The target is a DUF4402 domain-containing protein from Pseudomonadota, possibly a single domain of it: MKNLIRVGAAGTAMVIAMGLSPAAMAAATANSNATVEILKPIQLENISGLDFGAIAVNTAGTIALSTDNVANCTGGIVCTGTTQISEFRVFNGTAGKTVTITMPNNLDLVSTAAVNPASPTAAEKVELSNFTTNAASRSVTVNGNTATVREVTLSNNAAAEANFKLGGTLNFDGSEAAGTYNGTFGVTVEYS

The starting binder is a nanobody (VHH): QVQLVQSGGGLVQAGGSLRLSCAASVRISRFNNMGWYRQAPGKQRELVADITSRGTTNYADSGKGRFTISRDNAKNTVYLQMNRLKPEDTAVYYCHATLNTGLLIEAWGQGTQVTVSS

Computed backbone of the complex, before any changes:
Amino acid sequence: MKNLIRVGAAGTAMVIAMGLSPAAMAAATANSNATVEILKPIQLENISGLDFGAIAVNTAGTIALSTDNVANCTGGIVCTGTTQISEFRVFNGTAGKTVTITMPNNLDLVSTAAVNPASPTAAEKVELSNFTTNAASRSVTVNGNTATVREVTLSNNAAAEANFKLGGTLNFDGSEAAGTYNGTFGVTVEYS
Amino acid sequence: QVQLVQSGGGLVQAGGSLRLSCAASVRISRFNNMGWYRQAPGKQRELVADITSRGTTNYADSGKGRFTISRDNAKNTVYLQMNRLKPEDTAVYYCHATLNTGLLIEAWGQGTQVTVSS
Repeated sequence: MKNLIRVGAAGTAMVIAMGLSPAAMAAATANSNATVEILKPIQLENISGLDFGAIAVNTAGTIALSTDNVANCTGGIVCTGTTQISEFRVFNGTAGKTVTITMPNNLDLVSTAAVNPASPTAAEKVELSNFTTNAASRSVTVNGNTATVREVTLSNNAAAEANFKLGGTLNFDGSEAAGTYNGTFGVTVEYS
Repeated sequence: QVQLVQSGGGLVQAGGSLRLSCAASVRISRFNNMGWYRQAPGKQRELVADITSRGTTNYADSGKGRFTISRDNAKNTVYLQMNRLKPEDTAVYYCHATLNTGLLIEAWGQGTQVTVSS
């Protein structure tokens, strides 16, 4: 009896090739750097409100209050009384950084005597528009349009602060009832 | 992109009327302000009339009582009706709008010539 079992080393070699790894590939290594700058959270406070003083309205007209607190009155209104410009303070930031200001949108000032303050009549409201600032401005292009960026630079000290002022324009149609008119507007600031 | 496309204008005799149109590429209800400027040769560009997002109108003295600004939100268009035109109204007229998106975006129309003959 011949129990010669020939395992064809060549044929069995193809079976033991199962699970053979491919030849090791040459490794390629590249390095990159990671960087972050951490900025101090800025703070914002309102120093003063915007007060147009006292107005007599004979016919349609406007009062524009400049950032120098100078009133320019046009049309059928008579302007008197003491005015106040709106002022804000950015502070406690990272020294020397620039901060972008988002200006308010137009709003109505509403008479304190309004019957329904949420839905005032024309005689019970005055539009506040055309907000201006003494903050620096620069032009950029956004999606094919010219845009204005308003900026302040924080002081180069521990306070890391800057002030800016807002002026605006009231628009009278001549129908406004006598009384006091109020409204609230805000600004937003963020590092540039 | 905010685009303003103007139409209207041309030559008219003194005492005549023209209507200028300005069509916007975005809803005009989004604008803080929209209006018309003009520039005569050798002069600075000057406001003629504007209308705020809330519908308040303002007119320069030169056109007050003769010019009317209006808007049609459905047609996305602002109009300037100019009546009793004078030779001194001869200028290039520009539509202008502003949009506050965090930045103050402004757009200008291409300009249209208005010529008032005596």

Residues are numbered sequentially along each chain, without an antibody numbering scheme. The binder's CDR3 loop pairs its backbone with a target strand at Thr146 and Thr148, and reaches a target loop at Met103 and Asn105. CDR1 meets the same loop, while CDR2 faces the target's acidic Asp108 and Glu127. All structures here are modeled, and their consequences for binding are estimates that no experiment has checked. Each design is compared with the reference, the best design so far, beginning with the starting nanobody.

In CDR2, the binder's Thr56 hydrogen bonds to target Glu127 and rests against target Asn171. What happens with glutamine in place of Thr56?

Prediction: The mutation is computed to be neutral and is not kept. Gln56 lies against both target residues and hydrogen bonds to the backbone of Asn171, while binder Ser53 gains a hydrogen bond to target Asn106. The new bonds may simply offset the one lost to Glu127.

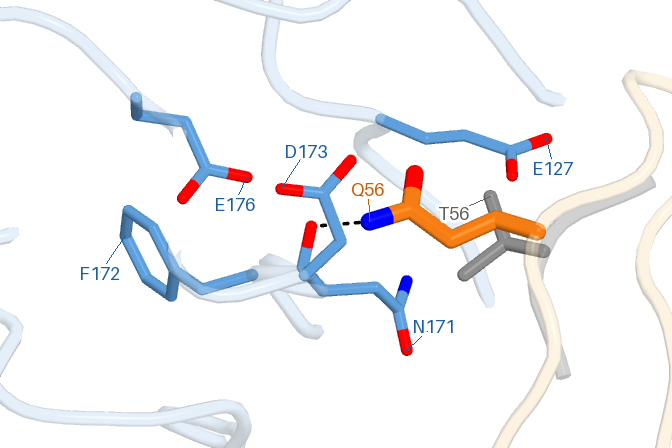
Glutamine (orange) in place of Thr56 (gray), with target residues including Glu127, Asn171 and Asp173 in blue. Dashes in these pictures mark polar contacts in a single prediction; only those that persist from model to model count as bonds in the text.

Isoleucine in place of Thr56 keeps a branched side chain beside target Asn171 but removes the hydroxyl that bonds to target Glu127. How does this design compare?

Prediction: It is computed to be about level with the reference, which stays. Ile56 retains the contact with Asn171. Binder Ser53 picks up hydrogen bonds to target Asn106 and Glu127, and binder Gln1 meets target Asn143, which may compensate for the missing hydroxyl.

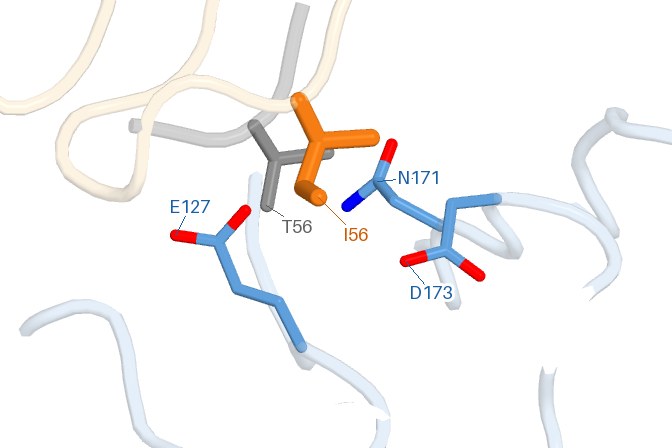
Isoleucine in place of Thr56, with target Glu127, Asn171 and Asp173.

What if isoleucine in place of Thr56, beside target Glu127 and Asn171, comes with arginine in place of Thr101, a CDR3 residue with no consistent target contact?

Prediction: The pair is computed to be unfavorable and is dropped. No reliable bound arrangement emerges, so contacts cannot explain the result. Because Ile56 alone is neutral, the long, charged Arg101 is the likely cause, by itself or in combination.

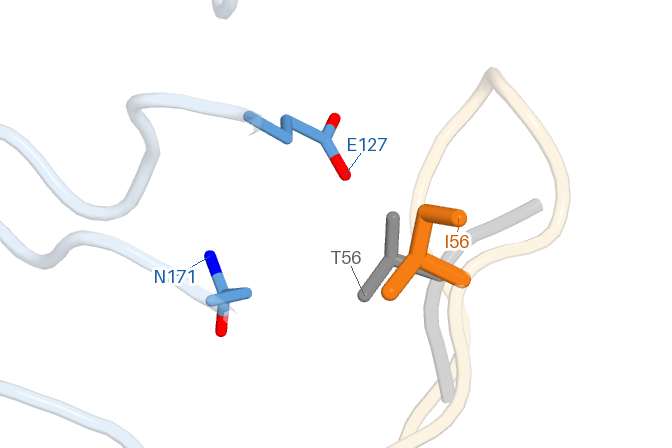
Isoleucine in place of Thr56, overlaid on the reference pose, with target Glu127 and Asn171.

The binder's Ser53, in CDR2, only grazes target Asn106 and Glu127. What does leucine in place of Ser53 do?

Prediction: Leucine is computed to be unfavorable, so serine stays. Leu53 makes only faint contact with Glu127, and neighboring binder Arg54 loses its packing against target Leu107, although binder Gln1 gains contact with target Asn143. A bulky nonpolar group probably fits poorly between these polar partners and unsettles its neighbor.

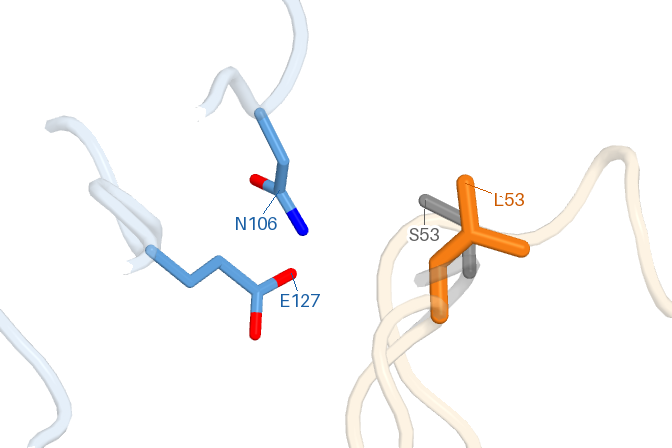
Leucine in place of Ser53, with target Asn106 and Glu127.

In CDR3, Asn100 hydrogen bonds to target Asn105 and the backbone of target Met103, while Glu106 pairs backbone to backbone with target Thr146. What follows from phenylalanine in place of Asn100 and proline in place of Glu106?

Prediction: Together they are computed to be strongly unfavorable, and the binder cannot be placed with confidence. Phenylalanine lacks asparagine's hydrogen-bonding amide, and proline lacks the backbone NH used in strand pairing. Either could be responsible, and neither is kept.

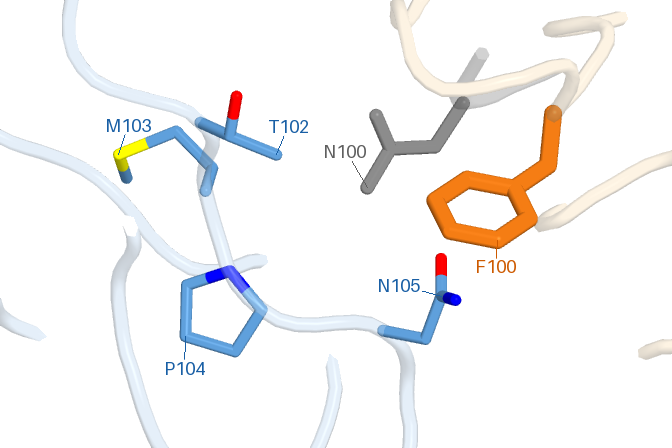
Phenylalanine in place of Asn100, overlaid on the reference pose, with target Met103, Pro104 and Asn105.

How does isoleucine in place of Asn100 fare as a single mutation, at the position that bonds to target Met103 and Asn105?

Prediction: This design is computed to be strongly unfavorable and is set aside, with no dependable model of the complex. Isoleucine is near asparagine in size but nonpolar and branched close to the backbone. The result suggests that this target loop needs a hydrogen-bonding partner of the proper shape.

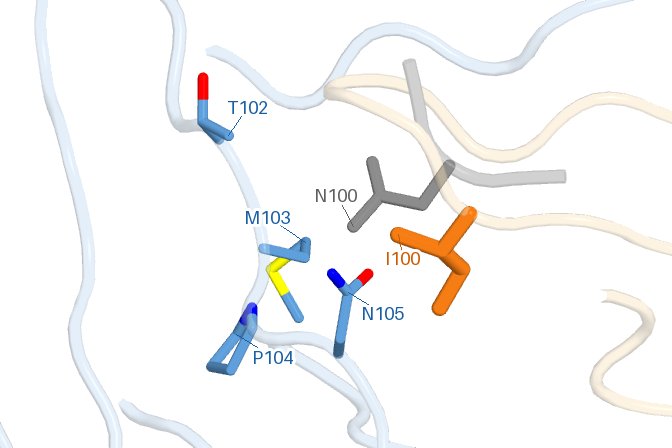
Isoleucine in place of Asn100, with target Thr102 through Asn105.

The binder's Ile105 sits against target Val142, Asn145 and Ala147, whereas Leu99, also in CDR3, has no lasting target contact. What is the effect of isoleucine in place of Leu99 with phenylalanine in place of Ile105?

Prediction: The computed effect is strongly unfavorable, and the reference stands. The binder's position becomes uncertain. The aromatic ring may crowd the target, or the new branching at position 99 may distort CDR3, but this design cannot separate the two.

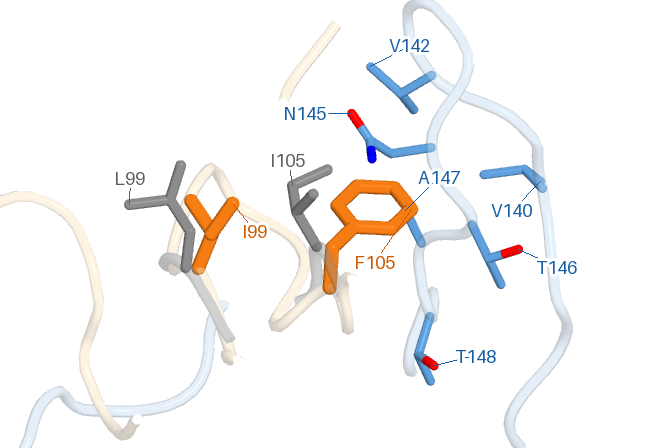
Phenylalanine in place of Ile105 and isoleucine in place of Leu99, overlaid on the reference pose, with target Val142, Asn145 and Ala147.

Gly102 in CDR3 has no side chain and just brushes target Ile101 and Thr102. What happens with valine in place of Gly102?

Prediction: Valine is computed to be strongly favorable, and this design becomes the reference. Val102 still touches the target only lightly, now also reaching its Thr100 and Glu190. Elsewhere, binder Asn100 adds a hydrogen bond to the backbone of target Pro104, and binder Ser53 and Arg54 both engage target Asn106. Binder Asn32 loses its bond to target Asn105, and binder Ile105 its packing against target Val142. Valine's own contacts hardly explain so large a gain. It may instead restrict a flexible loop to a shape that suits the site.

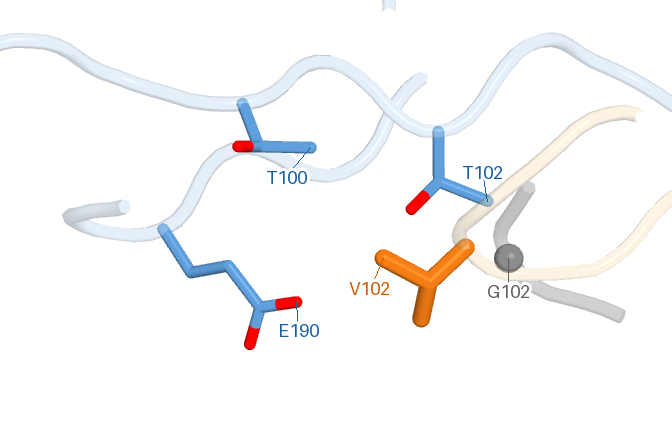
Valine in place of Gly102, with target Thr100, Thr102 and Glu190.

The binder's Val102 now skims target Thr100, Ile101, Thr102 and Glu190. How does histidine in place of Val102 compare?

Prediction: The exchange is computed to be neutral, so valine remains. Histidine makes the same glancing contacts. That such different side chains perform alike suggests that replacing the flexible glycine matters more than any specific fit.

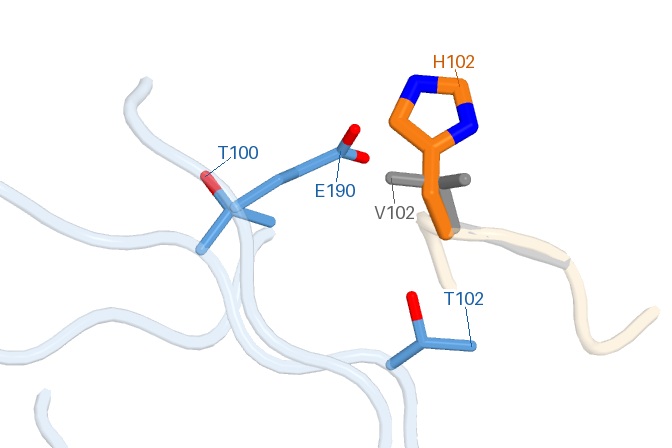
Histidine in place of Val102, with target Thr100, Thr102 and Glu190.

In the reference, Ile105 of CDR3 leans on target Asn145. What does leucine in place of Ile105 do?

Prediction: Although the two are isomers, leucine is computed to be strongly unfavorable and is not kept. Leu105 still lies against Asn145, so the contacts do not explain the loss. Isoleucine's branching favors an extended backbone, which may help the flanking binder residues pair with the target strand.

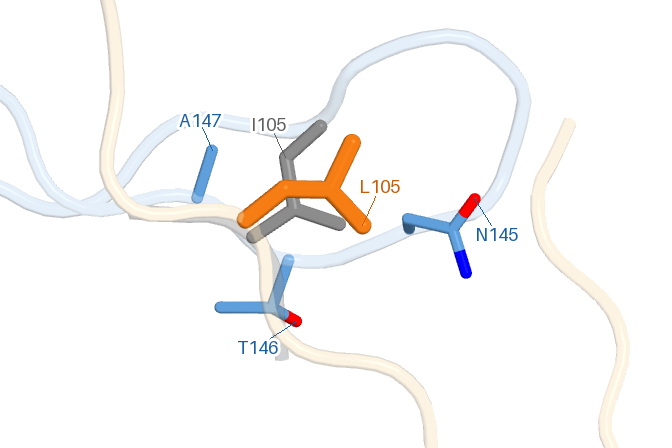
Leucine in place of Ile105, with target Asn145, Thr146 and Ala147.

In CDR2, Arg54 forms a salt bridge with target Asp108 and lies along target Asn106, Leu107 and Glu127, while Thr56 contacts target Glu127 and Asn171. What comes of leucine in place of Arg54 with isoleucine in place of Thr56?

Prediction: The combination is computed to be strongly unfavorable and is discarded, with no trustworthy binding geometry. Since Ile56 is neutral in the starting nanobody, suspicion falls mainly on losing Arg54. Leucine offers neither its reach nor its positive charge to this acidic patch.

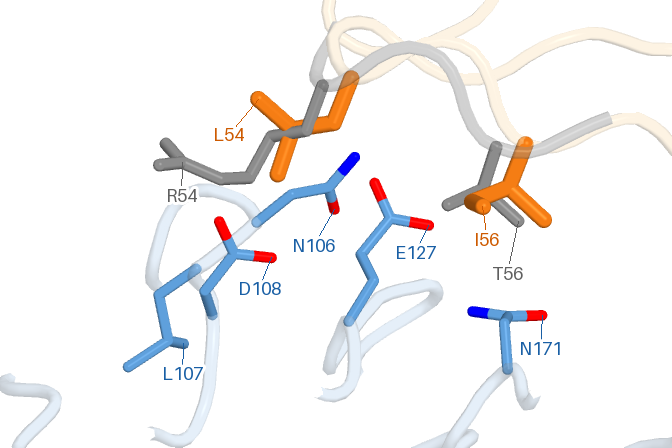
Leucine in place of Arg54 and isoleucine in place of Thr56, with target Asp108, Glu127 and Asn171.

The binder's Asn100 bonds to target Met103, Pro104 and Asn105, and its Leu104 shares backbone hydrogen bonding with target Thr148. How does CDR3 respond to serine in place of Asn100 and isoleucine in place of Leu104?

Prediction: These mutations are computed to be strongly unfavorable together, and neither is carried forward. The complex is too uncertain to read contacts from. Serine is polar but may be too short to reproduce asparagine's bonds, though Ile104 could also contribute.

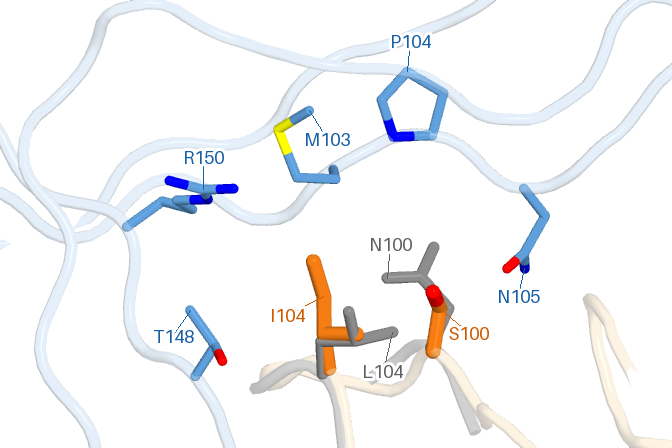
Serine in place of Asn100 and isoleucine in place of Leu104, with target Met103, Asn105, Thr148 and Arg150.

Alanine in place of Asn100 trims away the amide that bonds to target Met103, Pro104 and Asn105. What is the result?

Prediction: Alanine is computed to be strongly unfavorable, leaving the binder without a well-defined placement, so asparagine stays. A side chain this small is unlikely to clash. With both alanine and isoleucine faring badly alone, lost hydrogen bonding is the simplest shared explanation.

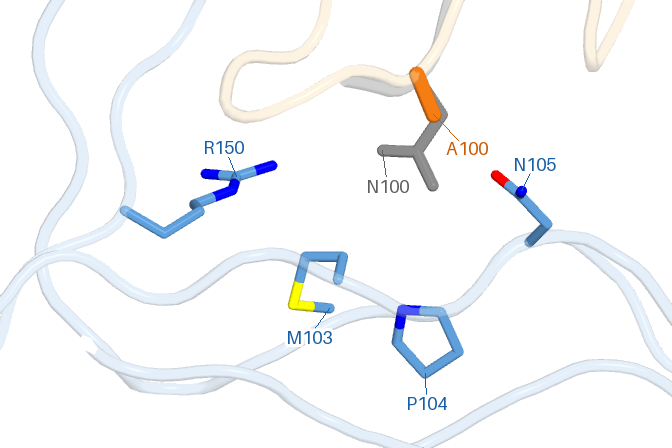
Alanine in place of Asn100, with target Met103, Pro104 and Asn105.

Thr52 and Thr56 of CDR2 both hydrogen bond to target Glu127, and Thr56 also touches target Asn171. What happens with leucine in place of Thr52 and histidine in place of Thr56?

Prediction: The pair is computed to be favorable and joins Val102 in a new reference. Leu52 and His56 both rest against target Glu127 and Asn171, and His56 extends to target Phe172 and Asp173. Glu127 now hydrogen bonds with the binder's backbone from Ser53 through His56, while a backbone bond between binder Glu106 and target Asn145 is lost. The CDR2 backbone seems to take over from the threonine hydroxyls as the larger side chains cover more surface. Neither mutation can be credited alone.

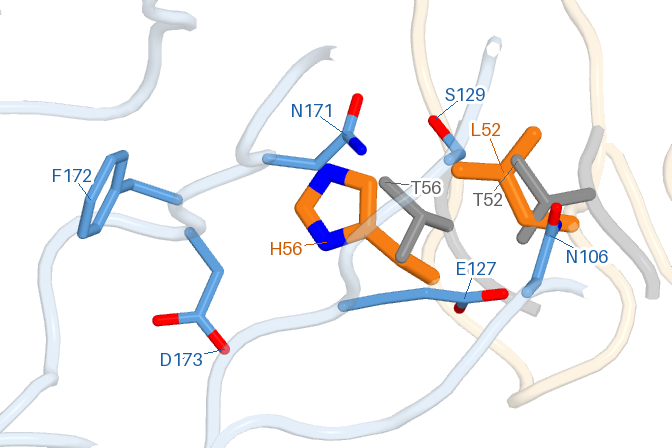
Leucine in place of Thr52 and histidine in place of Thr56, with target Glu127, Asn171, Phe172 and Asp173.

Leu104 in CDR3 holds target Thr148 through backbone hydrogen bonding. How does arginine in place of Leu104 fare?

Prediction: Arginine is computed to be unfavorable, so leucine is retained. The backbone pairing survives, but Arg104 comes close to target Arg150, and the like charges probably repel. Hydrogen bonds from binder Ser53 to target Asn106 and from binder Asn100 to target Asn105 also disappear, although binder Asn32 gains bonds to both target residues.

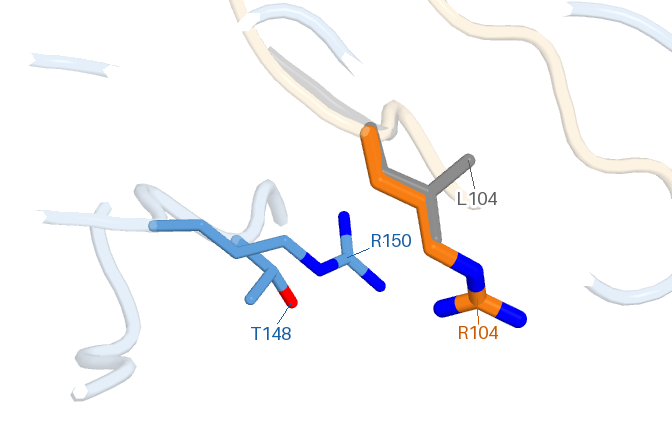
Arginine in place of Leu104, with target Thr148 and Arg150.

The binder's Leu103, in CDR3, nestles against target Ala147 and Val149. What does phenylalanine in place of Leu103 do?

Prediction: The ring is computed to make little difference, and the reference is unchanged. Phe103 keeps target Val149 and trades Ala147 for Val140 and Val142. Binder Asn32 and Val102 also settle against target Asn106 and Thr100, respectively. This nonpolar patch appears to accept either hydrophobic side chain.

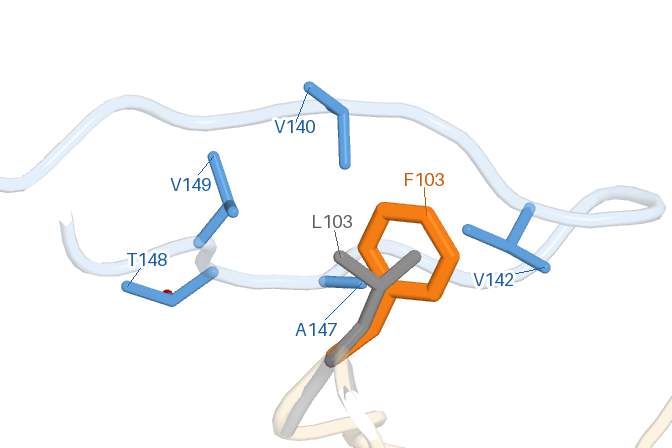
Phenylalanine in place of Leu103, with target Val140, Val142, Ala147 and Val149.

The best design overall carries leucine in place of Thr52, histidine in place of Thr56 and valine in place of Gly102: QVQLVQSGGGLVQAGGSLRLSCAASVRISRFNNMGWYRQAPGKQRELVADILSRGHTNYADSGKGRFTISRDNAKNTVYLQMNRLKPEDTAVYYCHATLNTVLLIEAWGQGTQVTVSS

Relative to the starting nanobody, it is computed to be strongly favorable, and its interface is modeled with confidence.

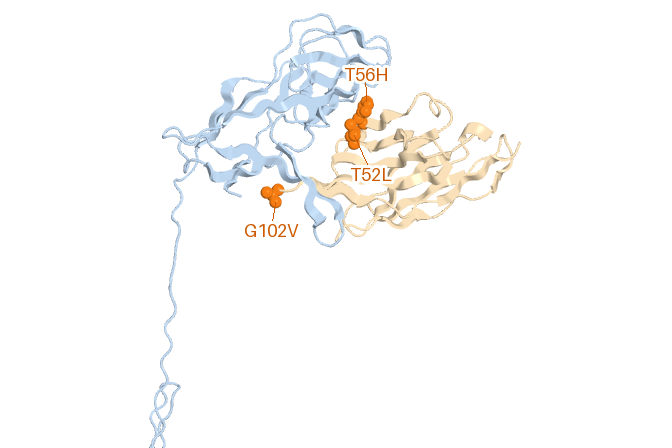
The whole final complex, with the target pale blue, the binder pale orange, and binder Leu52, His56 and Val102 as orange spheres.

Against this target, the predictions favor a CDR3 whose backbone at positions 104 and 106 pairs with target Thr148 and Thr146. Within CDR3, they favor asparagine at 100 to bond with the target's Met103 to Asn105 loop, valine or histidine over glycine at 102, a hydrophobic leucine or phenylalanine at 103, and isoleucine at 105. In CDR2, they favor a small polar serine at 53, arginine at 54 to meet target Asp108, and Leu52 together with His56, packing around target Glu127 and Asn171 while the loop's backbone bonds to Glu127.

The changes predicted to weaken binding are removing the binder's Asn100 amide, putting leucine at 53 or 105, and placing a positive charge at 104 beside target Arg150. Arginine at binder position 101, phenylalanine at 105, proline at 106 and the loss of Arg54 also look risky, though each appears only alongside another mutation.